Target, a MarR family transcriptional regulator from Actinomycetes: MTRPARPARSRRAASEGGGEDSDAFDAVIHAPQRLRICAMLDAVTHIEFSLVQERLGVSASVLSKHVSVLMDAGYVEQRKAVRDTRQRVWLELTAEGRAAYRGHVAALRKIVDQSPE

Starting design, an 89-residue minibinder: GLSVDSLLARYTPEQLQWLSYYFDALVDHAAVRLRAARRALAEAIEEGEGDEEENEEEAEEIEEEARLVAALERFAQRLRRAVQRVLAQ

The predicted pose of the binder on its target:
């Protein structure tokens, strides 16, 4: 088994109501690189793989592994196209991925919102 | 207000690590949005959309946002370095 399966059905069975009013910690997004990937994808409709790689400062193989984990969870889609004789790879959040990311960030934000004096 | 030293005094090492991750994500989100806004304005100017005054006002708003993103990035970098020192001990 090389891929964790996180279909919408599994999400509904395991975390009913997790995307609405509750703390929505998400173990898939919990990794530092994957949190940053989701943040970049949430900011726009889609983004080139190379720009994400540049901002993270990681190799293409390291990024590809993180993207695969997010795709296996149903959070990210990848599209490939040939343009000017080069393959370009685009990434975007699915609706499920955007909801999961925003729920996870809301959980982290509670920590920050408790602090200013 | 908010400072790296005040966070270091208030939170456990594990919480500090997650705060650092949170701020890194905020920077990335803001930086990508800023880049998209700059591209959209450049395309609008090239296509002749909006008048000169409207475009100049949007450019000024973008540059103000850029200064805020840069400040957030500096804060996130300082926090990350401080947290790494704490975790290395």
């Amino acid at each position: 088994m090389t891929r964790p399966a996180r279909p919408a059905r599994s999400r509904r069975a395991a975390s009913e109501g997790g995307g609405e009013d509750s703390d929505a910690f998400d173990a898939v997004i919990h990794a530092p690189q994957r949190l940053r990937i989701c943040a970049m994808l949430d900011a726009v409709t889609h983004i080139e793989f190379s720009l994400v790689q540049e901002r993270l400062g990681v190799s293409a193989s390291v990024l590809s592994k993180h993207v695969s984990v997010l795709m296996d969870a149903g959070y990210v889609e990848q599209r490939k196209a040939v343009r000017d004789t080069r393959q370009r790879v685009w990434l975007e959040l699915t609706a499920e991925g955007r909801a999961a990311y925003r729920g996870h960030v809301a959980a982290l934000r509670k920590i920050v919102d408790q602090s200013p004096e | 207000g908010l400072s790296v030293d005040s966070l270091l005094a208030r939170y456990t090492p594990e919480q500090l690590q997650w705060l650092s991750y949170y701020f890194d994500a905020l920077v990335d989100h803001a930086a990508v949005r800023l880049r998209a806004a700059r591209r959209a304005l450049a395309e609008a100017i090239e296509e002749g959309e909006g008048d000169e005054e409207e475009n100049e006002e949007e450019a000024e708003e973008i540059e103000e946002e850029a200064r805020l993103v840069a400040a957030l990035e500096r804060f996130a970098q300082r926090l990350r370095r401080a947290v790494q020192r704490v975790l290395a001990q």

The site is mostly helical. Target Pro32, Leu35, Ala39, Met40 and Ala43 offer nonpolar surface, bordered by the charges of Arg36, Asp42 and Arg55, while Val105, Leu108 and Val112 form a hydrophobic patch near the target's C terminus. The binder meets both areas with its second helix. Each effect described here comes from a computed assessment of a predicted interface, so neither structures nor outcomes are measured. Every mutant is made from, and compared with, the best binder so far, called the working design.

The mutation p.His29Leu causes a large predicted loss. In the binder's second helix, His29 rests against target Ala39, Asp42 and Ala43 and hydrogen bonds to Asp42. Leucine offers neither a ring nor a hydrogen-bonding group, which may be why the mutant cannot be placed reliably on the target.

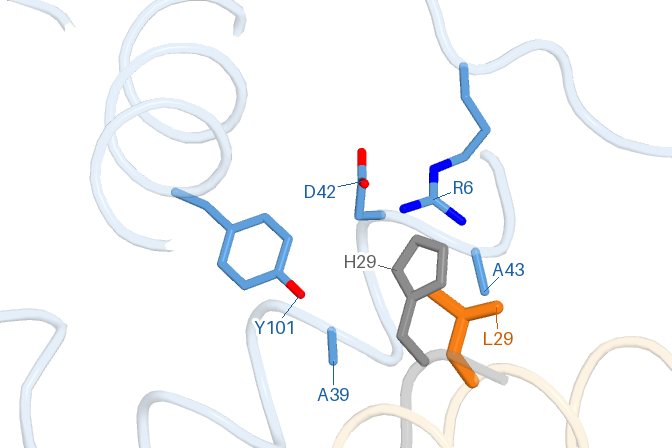
The p.His29Leu site near target Ala39, Asp42 and Ala43, with the old side chain gray, the new one orange and target residues blue. Each close-up shows one of several predicted models, with close polar atoms joined by dashes; a bond that most other predictions lack is treated as absent in the text.

With p.Leu7Asp/p.Asp28Tyr, predicted binding is much weaker and the binding mode becomes uncertain. Binder Asp28 lies against target Arg36 and Met40 and forms salt bridges with Arg36 and Arg55, which tyrosine cannot do. Binder Leu7 makes no consistent target contact, but a charge there could disturb the first helix, so either mutation may be responsible.

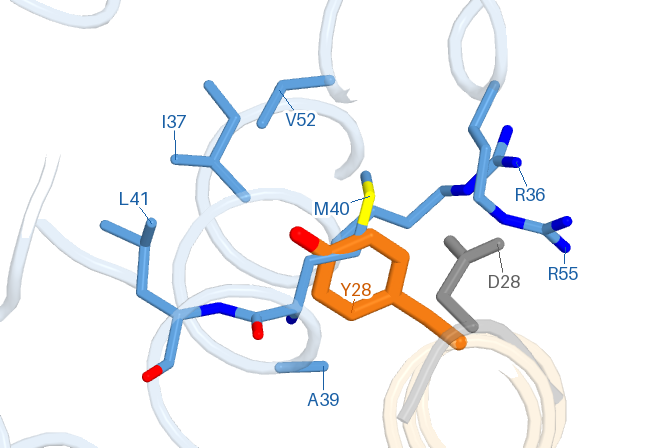
The p.Asp28Tyr mutation, overlaid on the earlier pose, near target Arg36, Met40 and Arg55.

Predicted affinity decreases sharply for p.Ala25Ser/p.Asp28His. Binder Ala25 touches target Leu35, and serine brings a hydroxyl to that nonpolar contact, while histidine removes the negative charge facing the target arginines. No dependable complex emerges, and the two effects cannot be separated.

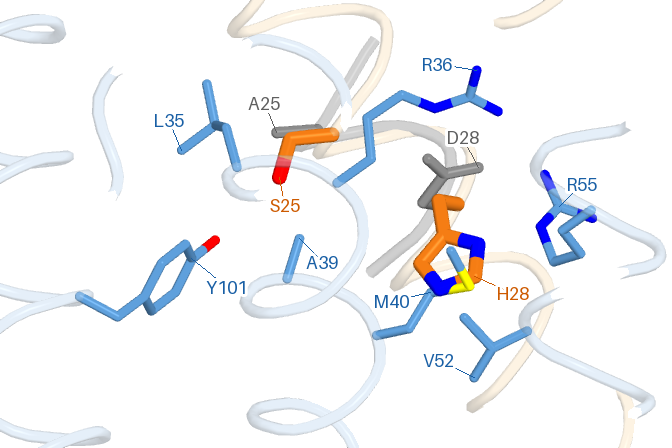
The p.Ala25Ser/p.Asp28His pair, overlaid on the earlier pose, with target Leu35, Arg36 and Arg55.

The mutant p.Arg10Lys/p.Val32Phe has much lower predicted affinity. Binder Val32 fits among target Met40, Ala43, Val44 and Ile47; phenylalanine leaves Ala43 and Val44 for Leu51 and Arg55. The binder shifts, its Tyr11, Asp24 and Arg35 losing contacts as Trp18 gains one. The ring is plausibly too bulky, though lysine in the first helix also gives up Arg10's faint contact with the target's tail.

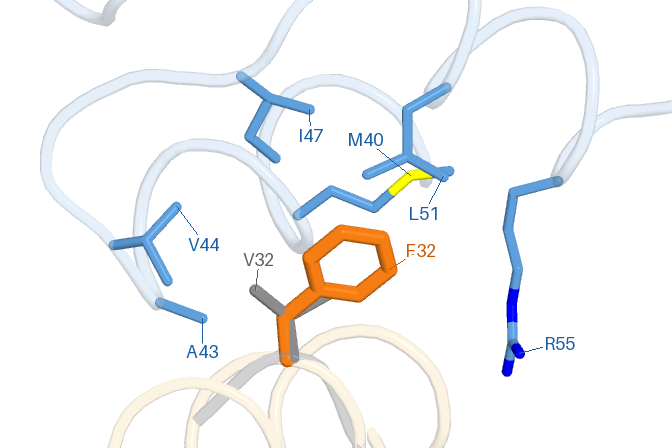
The p.Val32Phe site among target Met40, Ile47, Leu51 and Arg55, with the old binder overlaid on the new pose.

For p.His29Phe, predicted binding is weaker. The new ring stays against target Asp42 and Ala43 but loses Ala39 and the hydrogen bond to Asp42. Gains elsewhere, including a hydrogen bond from binder Gln15 to target Ser115, apparently do not compensate.

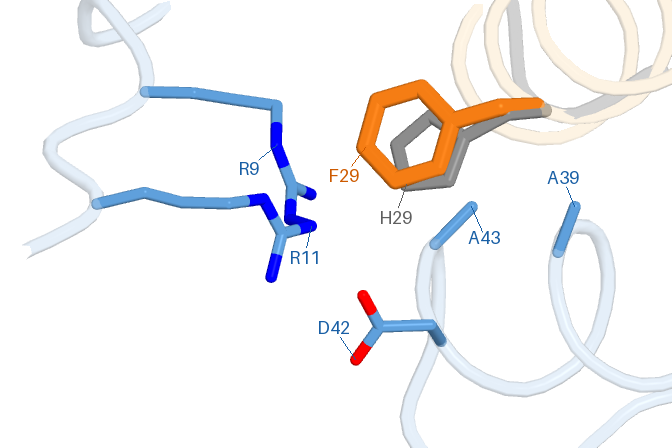
The p.His29Phe site beside target Ala39, Asp42 and Ala43, with the old binder overlaid on the new pose.

The mutation p.Asp28Thr gives a predicted gain. Threonine surrenders the salt bridges but keeps contact with target Arg36 and Met40 and adds Ala39, while binder Gln15 and Tyr21 now reach target Ile111 and Leu35, respectively. Binder Val32 loses target Ile47. The added packing may outweigh the lost charge pairing in this setting, and Thr28 enters the working design.

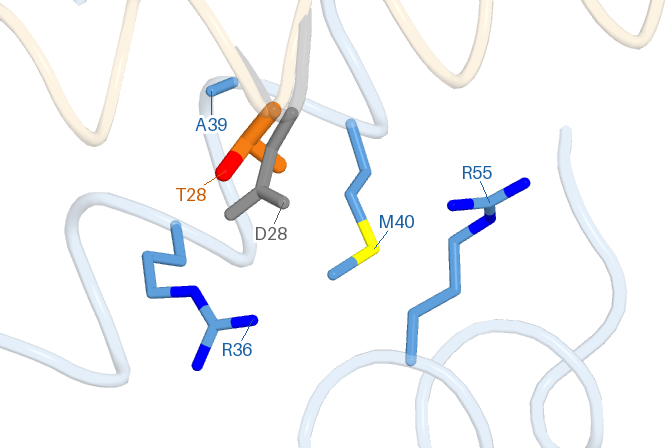
The p.Asp28Thr site with target Arg36, Ala39, Met40 and Arg55.

With p.Ala25Gly, predicted affinity is far lower, and the binder has no convincing placement. Glycine removes the methyl group that touches target Leu35. It also makes the backbone more flexible, which could loosen the helix carrying most of the interface.

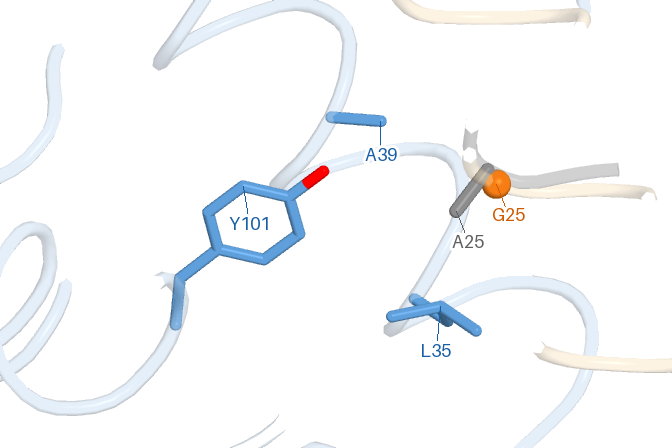
The p.Ala25Gly site with target Leu35, Ala39 and Tyr101.

At the same position, p.Ala25Asn decreases predicted affinity. Asparagine keeps target Leu35 and adds packing and a hydrogen bond with target Tyr101. An extra bond need not pay for itself: the amide must shed water, and asparagine suits a helix less well than alanine. Either cost could apply here.

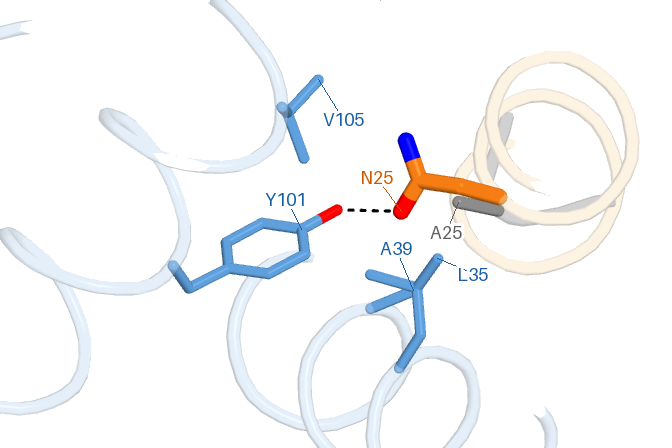
The p.Ala25Asn site with target Leu35, Tyr101 and Val105.

Repeated in the Thr28 background, p.His29Phe brings a large predicted loss. Phenylalanine again cannot supply histidine's hydrogen bond to target Asp42, and this time the modelled complex is too uncertain to interpret. The cost of one mutation can depend on its neighbors.

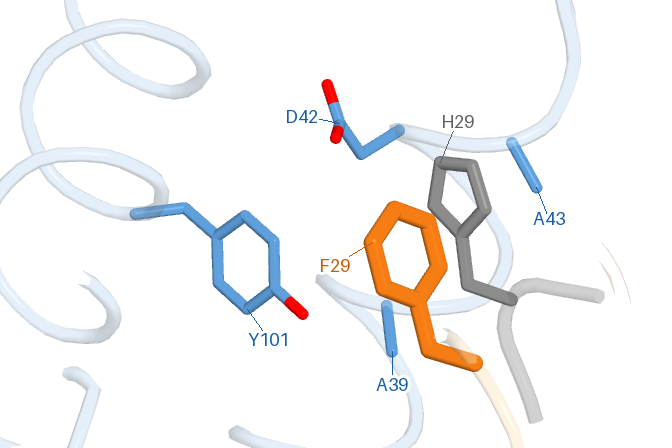
The p.His29Phe site with target Ala39, Asp42, Ala43 and Tyr101.

Predicted binding is stronger for p.Tyr11His/p.Tyr21Trp. In the binder's loop, His11 keeps tyrosine's hydrogen bond to the backbone of target Ile111 but not its packing. In the second helix, Trp21 retains target His30 and Pro32 and exchanges Leu35 for Ala31. Binder Trp18 gains a hydrogen bond to target His30, and binder Thr28 trades packing for a hydrogen bond with target Arg36. The broad indole may suit the target loop, but neither mutation is tested alone. Both are carried forward.

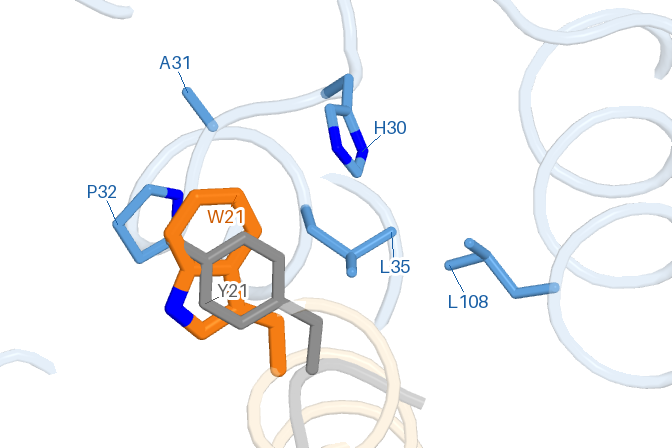
The p.Tyr21Trp site with target His30, Ala31, Pro32 and Leu35.

The mutation p.Leu2Val leaves predicted affinity essentially unchanged. Near the binder's N terminus, either side chain only grazes target Val112, so there seems little to gain or lose. The working design keeps Leu2.

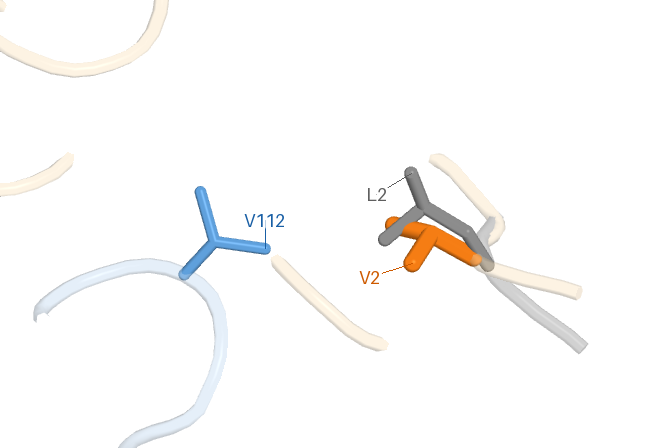
The p.Leu2Val site beside target Val112.

For p.Ala25Val, predicted binding is much weaker. Valine keeps target Leu35 and adds Tyr101, yet binder Trp21 slips from target Ala31 to Leu35 and binder Thr28 loses its hydrogen bond to target Arg36. Together with glycine and asparagine, this suggests that position 25 needs alanine's combination of small size and helix preference.

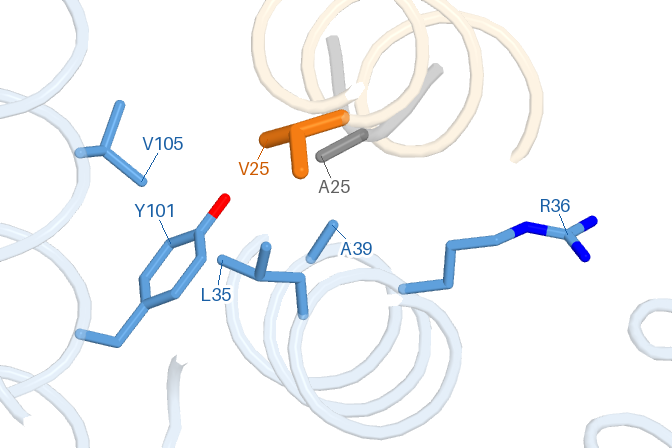
The p.Ala25Val site with target Leu35, Arg36 and Tyr101.

A large predicted loss follows p.Thr28Leu/p.Arg33Leu. Binder Leu28 touches target Arg36 and Met40 but lacks threonine's hydrogen bond to Arg36 and its contact with Ala39. Farther along the helix, Leu33 meets target Ala43 just as arginine does. Lost polarity at position 28 is a plausible cause, though removing the charge at 33 may also matter.

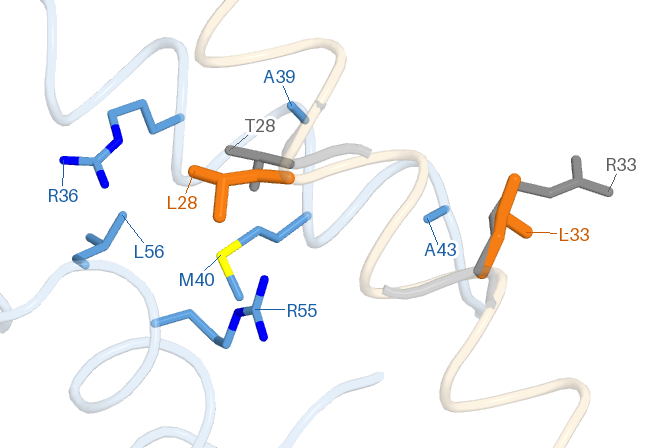
The p.Thr28Leu/p.Arg33Leu pair with target Arg36, Ala39, Met40 and Ala43.

With the reversion p.Thr28Asp, predicted affinity increases. The salt bridges to target Arg36 and Arg55 return, and binder Arg35 no longer sits close to the like charge of Arg55. Binder Ala25 gains target Arg36, and binder Val32 trades target Arg55 for Ile47. The order of aspartate and threonine has thus flipped, perhaps because His11 and Trp21, the only intervening changes, alter how the helix sits. Asp28 rejoins the working design.

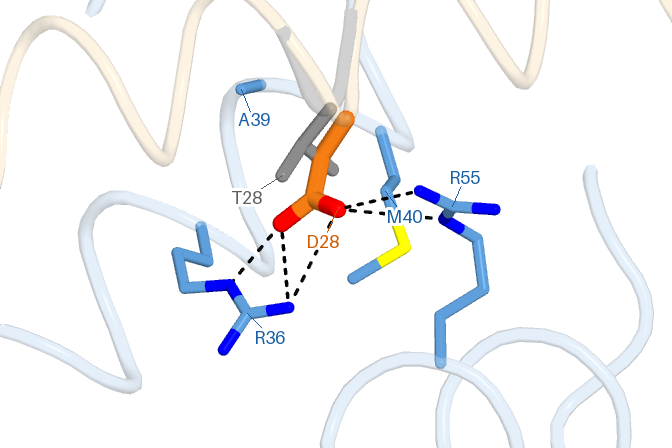
The p.Thr28Asp site with target Arg36, Met40 and Arg55.

Predicted binding is about the same with p.Arg35Ser. Binder Arg35 leans on target Leu51, whereas the short serine has no lasting partner, suggesting that this contact contributes little. The working design retains arginine.

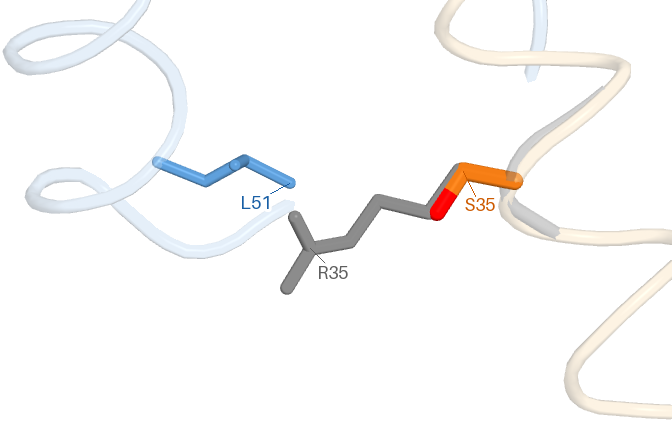
The p.Arg35Ser site beside target Leu51.

The mutant p.Trp18Phe/p.Ala31Gln has far lower predicted affinity. Binder Trp18, early in the second helix, spans target Phe25, His30 and Ile111 and hydrogen bonds to His30. Phenylalanine, smaller and without the indole NH, touches only target His30 and Leu108. Binder Gln31 presses on target Arg55, which alanine merely brushes. Losing the indole is a likely cause, but it is not isolated.

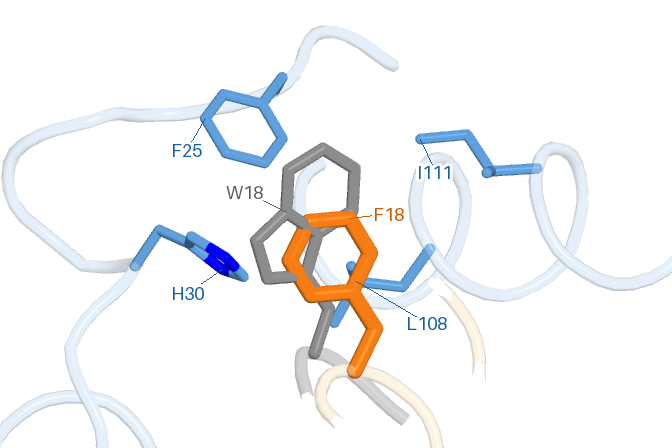
The p.Trp18Phe site with target Phe25, His30, Leu108 and Ile111.

Predicted affinity decreases steeply with p.Val32Asp, and no trustworthy arrangement of the two proteins remains. Valine's partners, target Met40, Ala43, Val44 and Ile47, are all nonpolar. A carboxylate there would probably lose its water without adequate compensation.

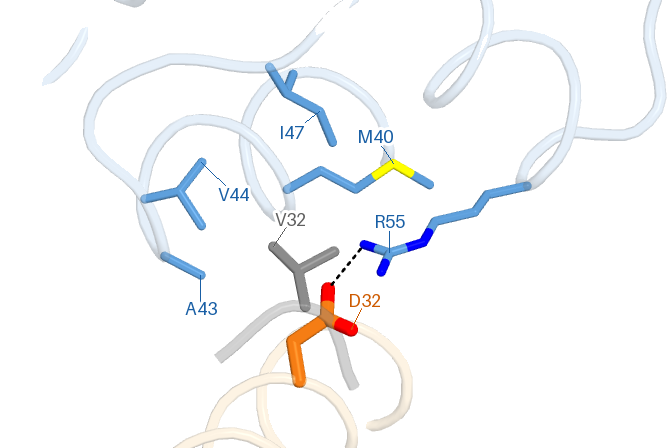
The p.Val32Asp site among target Met40, Ala43, Val44 and Ile47.

For p.Arg10Leu/p.His29Phe, the result is a predicted loss. Binder Leu10 preserves arginine's contact with target Pro116, and binder Phe29 keeps all of histidine's packing partners but not the hydrogen bond to target Asp42. Binder Trp18 also trades target Phe25 for Leu108. The missing bond fits the other position 29 mutants, although Leu10 may contribute.

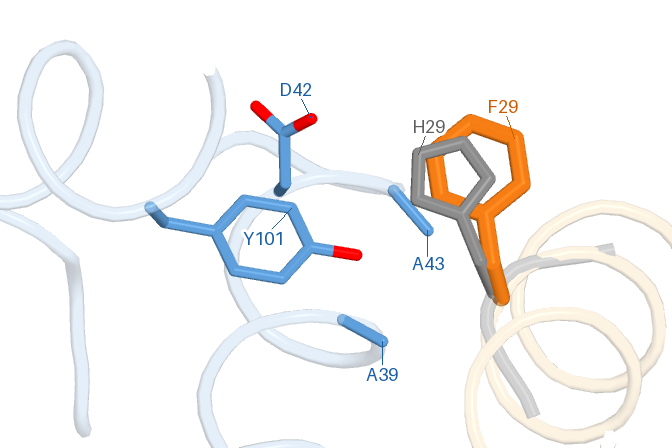
The p.His29Phe site near target Ala39, Asp42 and Ala43.

The mutation p.Asp24Tyr makes predicted binding much weaker and leaves the binder's position unresolved. Asp24, in the second helix, only skims target Arg36, so its contacts do not explain so large an effect. Tyrosine's bulk or the loss of a negative charge near the target arginines might.

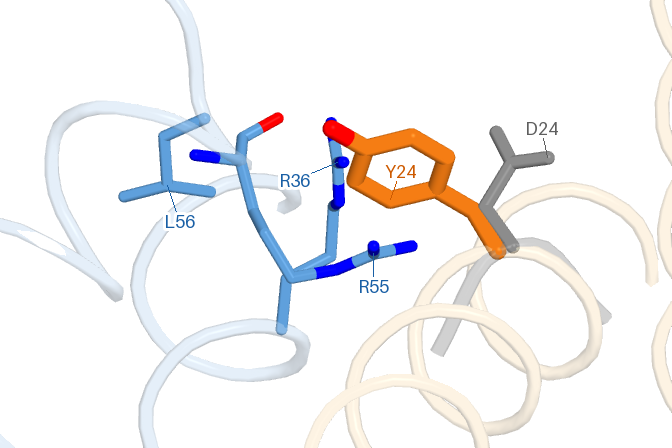
The p.Asp24Tyr mutation, overlaid on the earlier pose, near target Arg36, Arg55 and Leu56.

The best design overall is the one formed by restoring Asp28. It differs from the start only by p.Tyr11His/p.Tyr21Trp, yet its predicted affinity is much higher.

Final design: GLSVDSLLARHTPEQLQWLSWYFDALVDHAAVRLRAARRALAEAIEEGEGDEEENEEEAEEIEEEARLVAALERFAQRLRRAVQRVLAQ

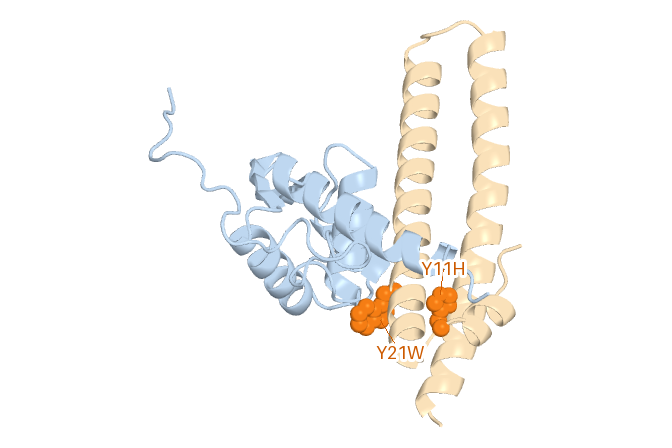
The whole final complex, with the target pale blue, the binder pale orange and the side chains that differ from the start as orange spheres.

Against this target, the predictions favor a binder helix whose chemistry changes along its length. At one end they favor tryptophans at binder positions 18 and 21 around target His30, accompanied by His11 in the loop, though all three are tested only in paired mutations. Binder Leu19, Tyr22 and Phe23, never varied, cover the patch around target Val112. Farther along, the preferences are alanine at 25 against target Leu35, histidine at 29 to hydrogen bond with target Asp42, and a compact, nonpolar valine at 32. Position 28 does best with a small polar side chain: in the final background, aspartate paired with target Arg36 and Arg55.

The predictions disfavor shrinking or enlarging binder Ala25, making 29 nonpolar, putting a negative charge or probably a large ring at 32, and placing tyrosine at 24. Binder positions 2 and 35 tolerate the changes tried. Added contacts alone do not ensure a predicted gain, and a preference found in one background is worth retesting when nearby residues change.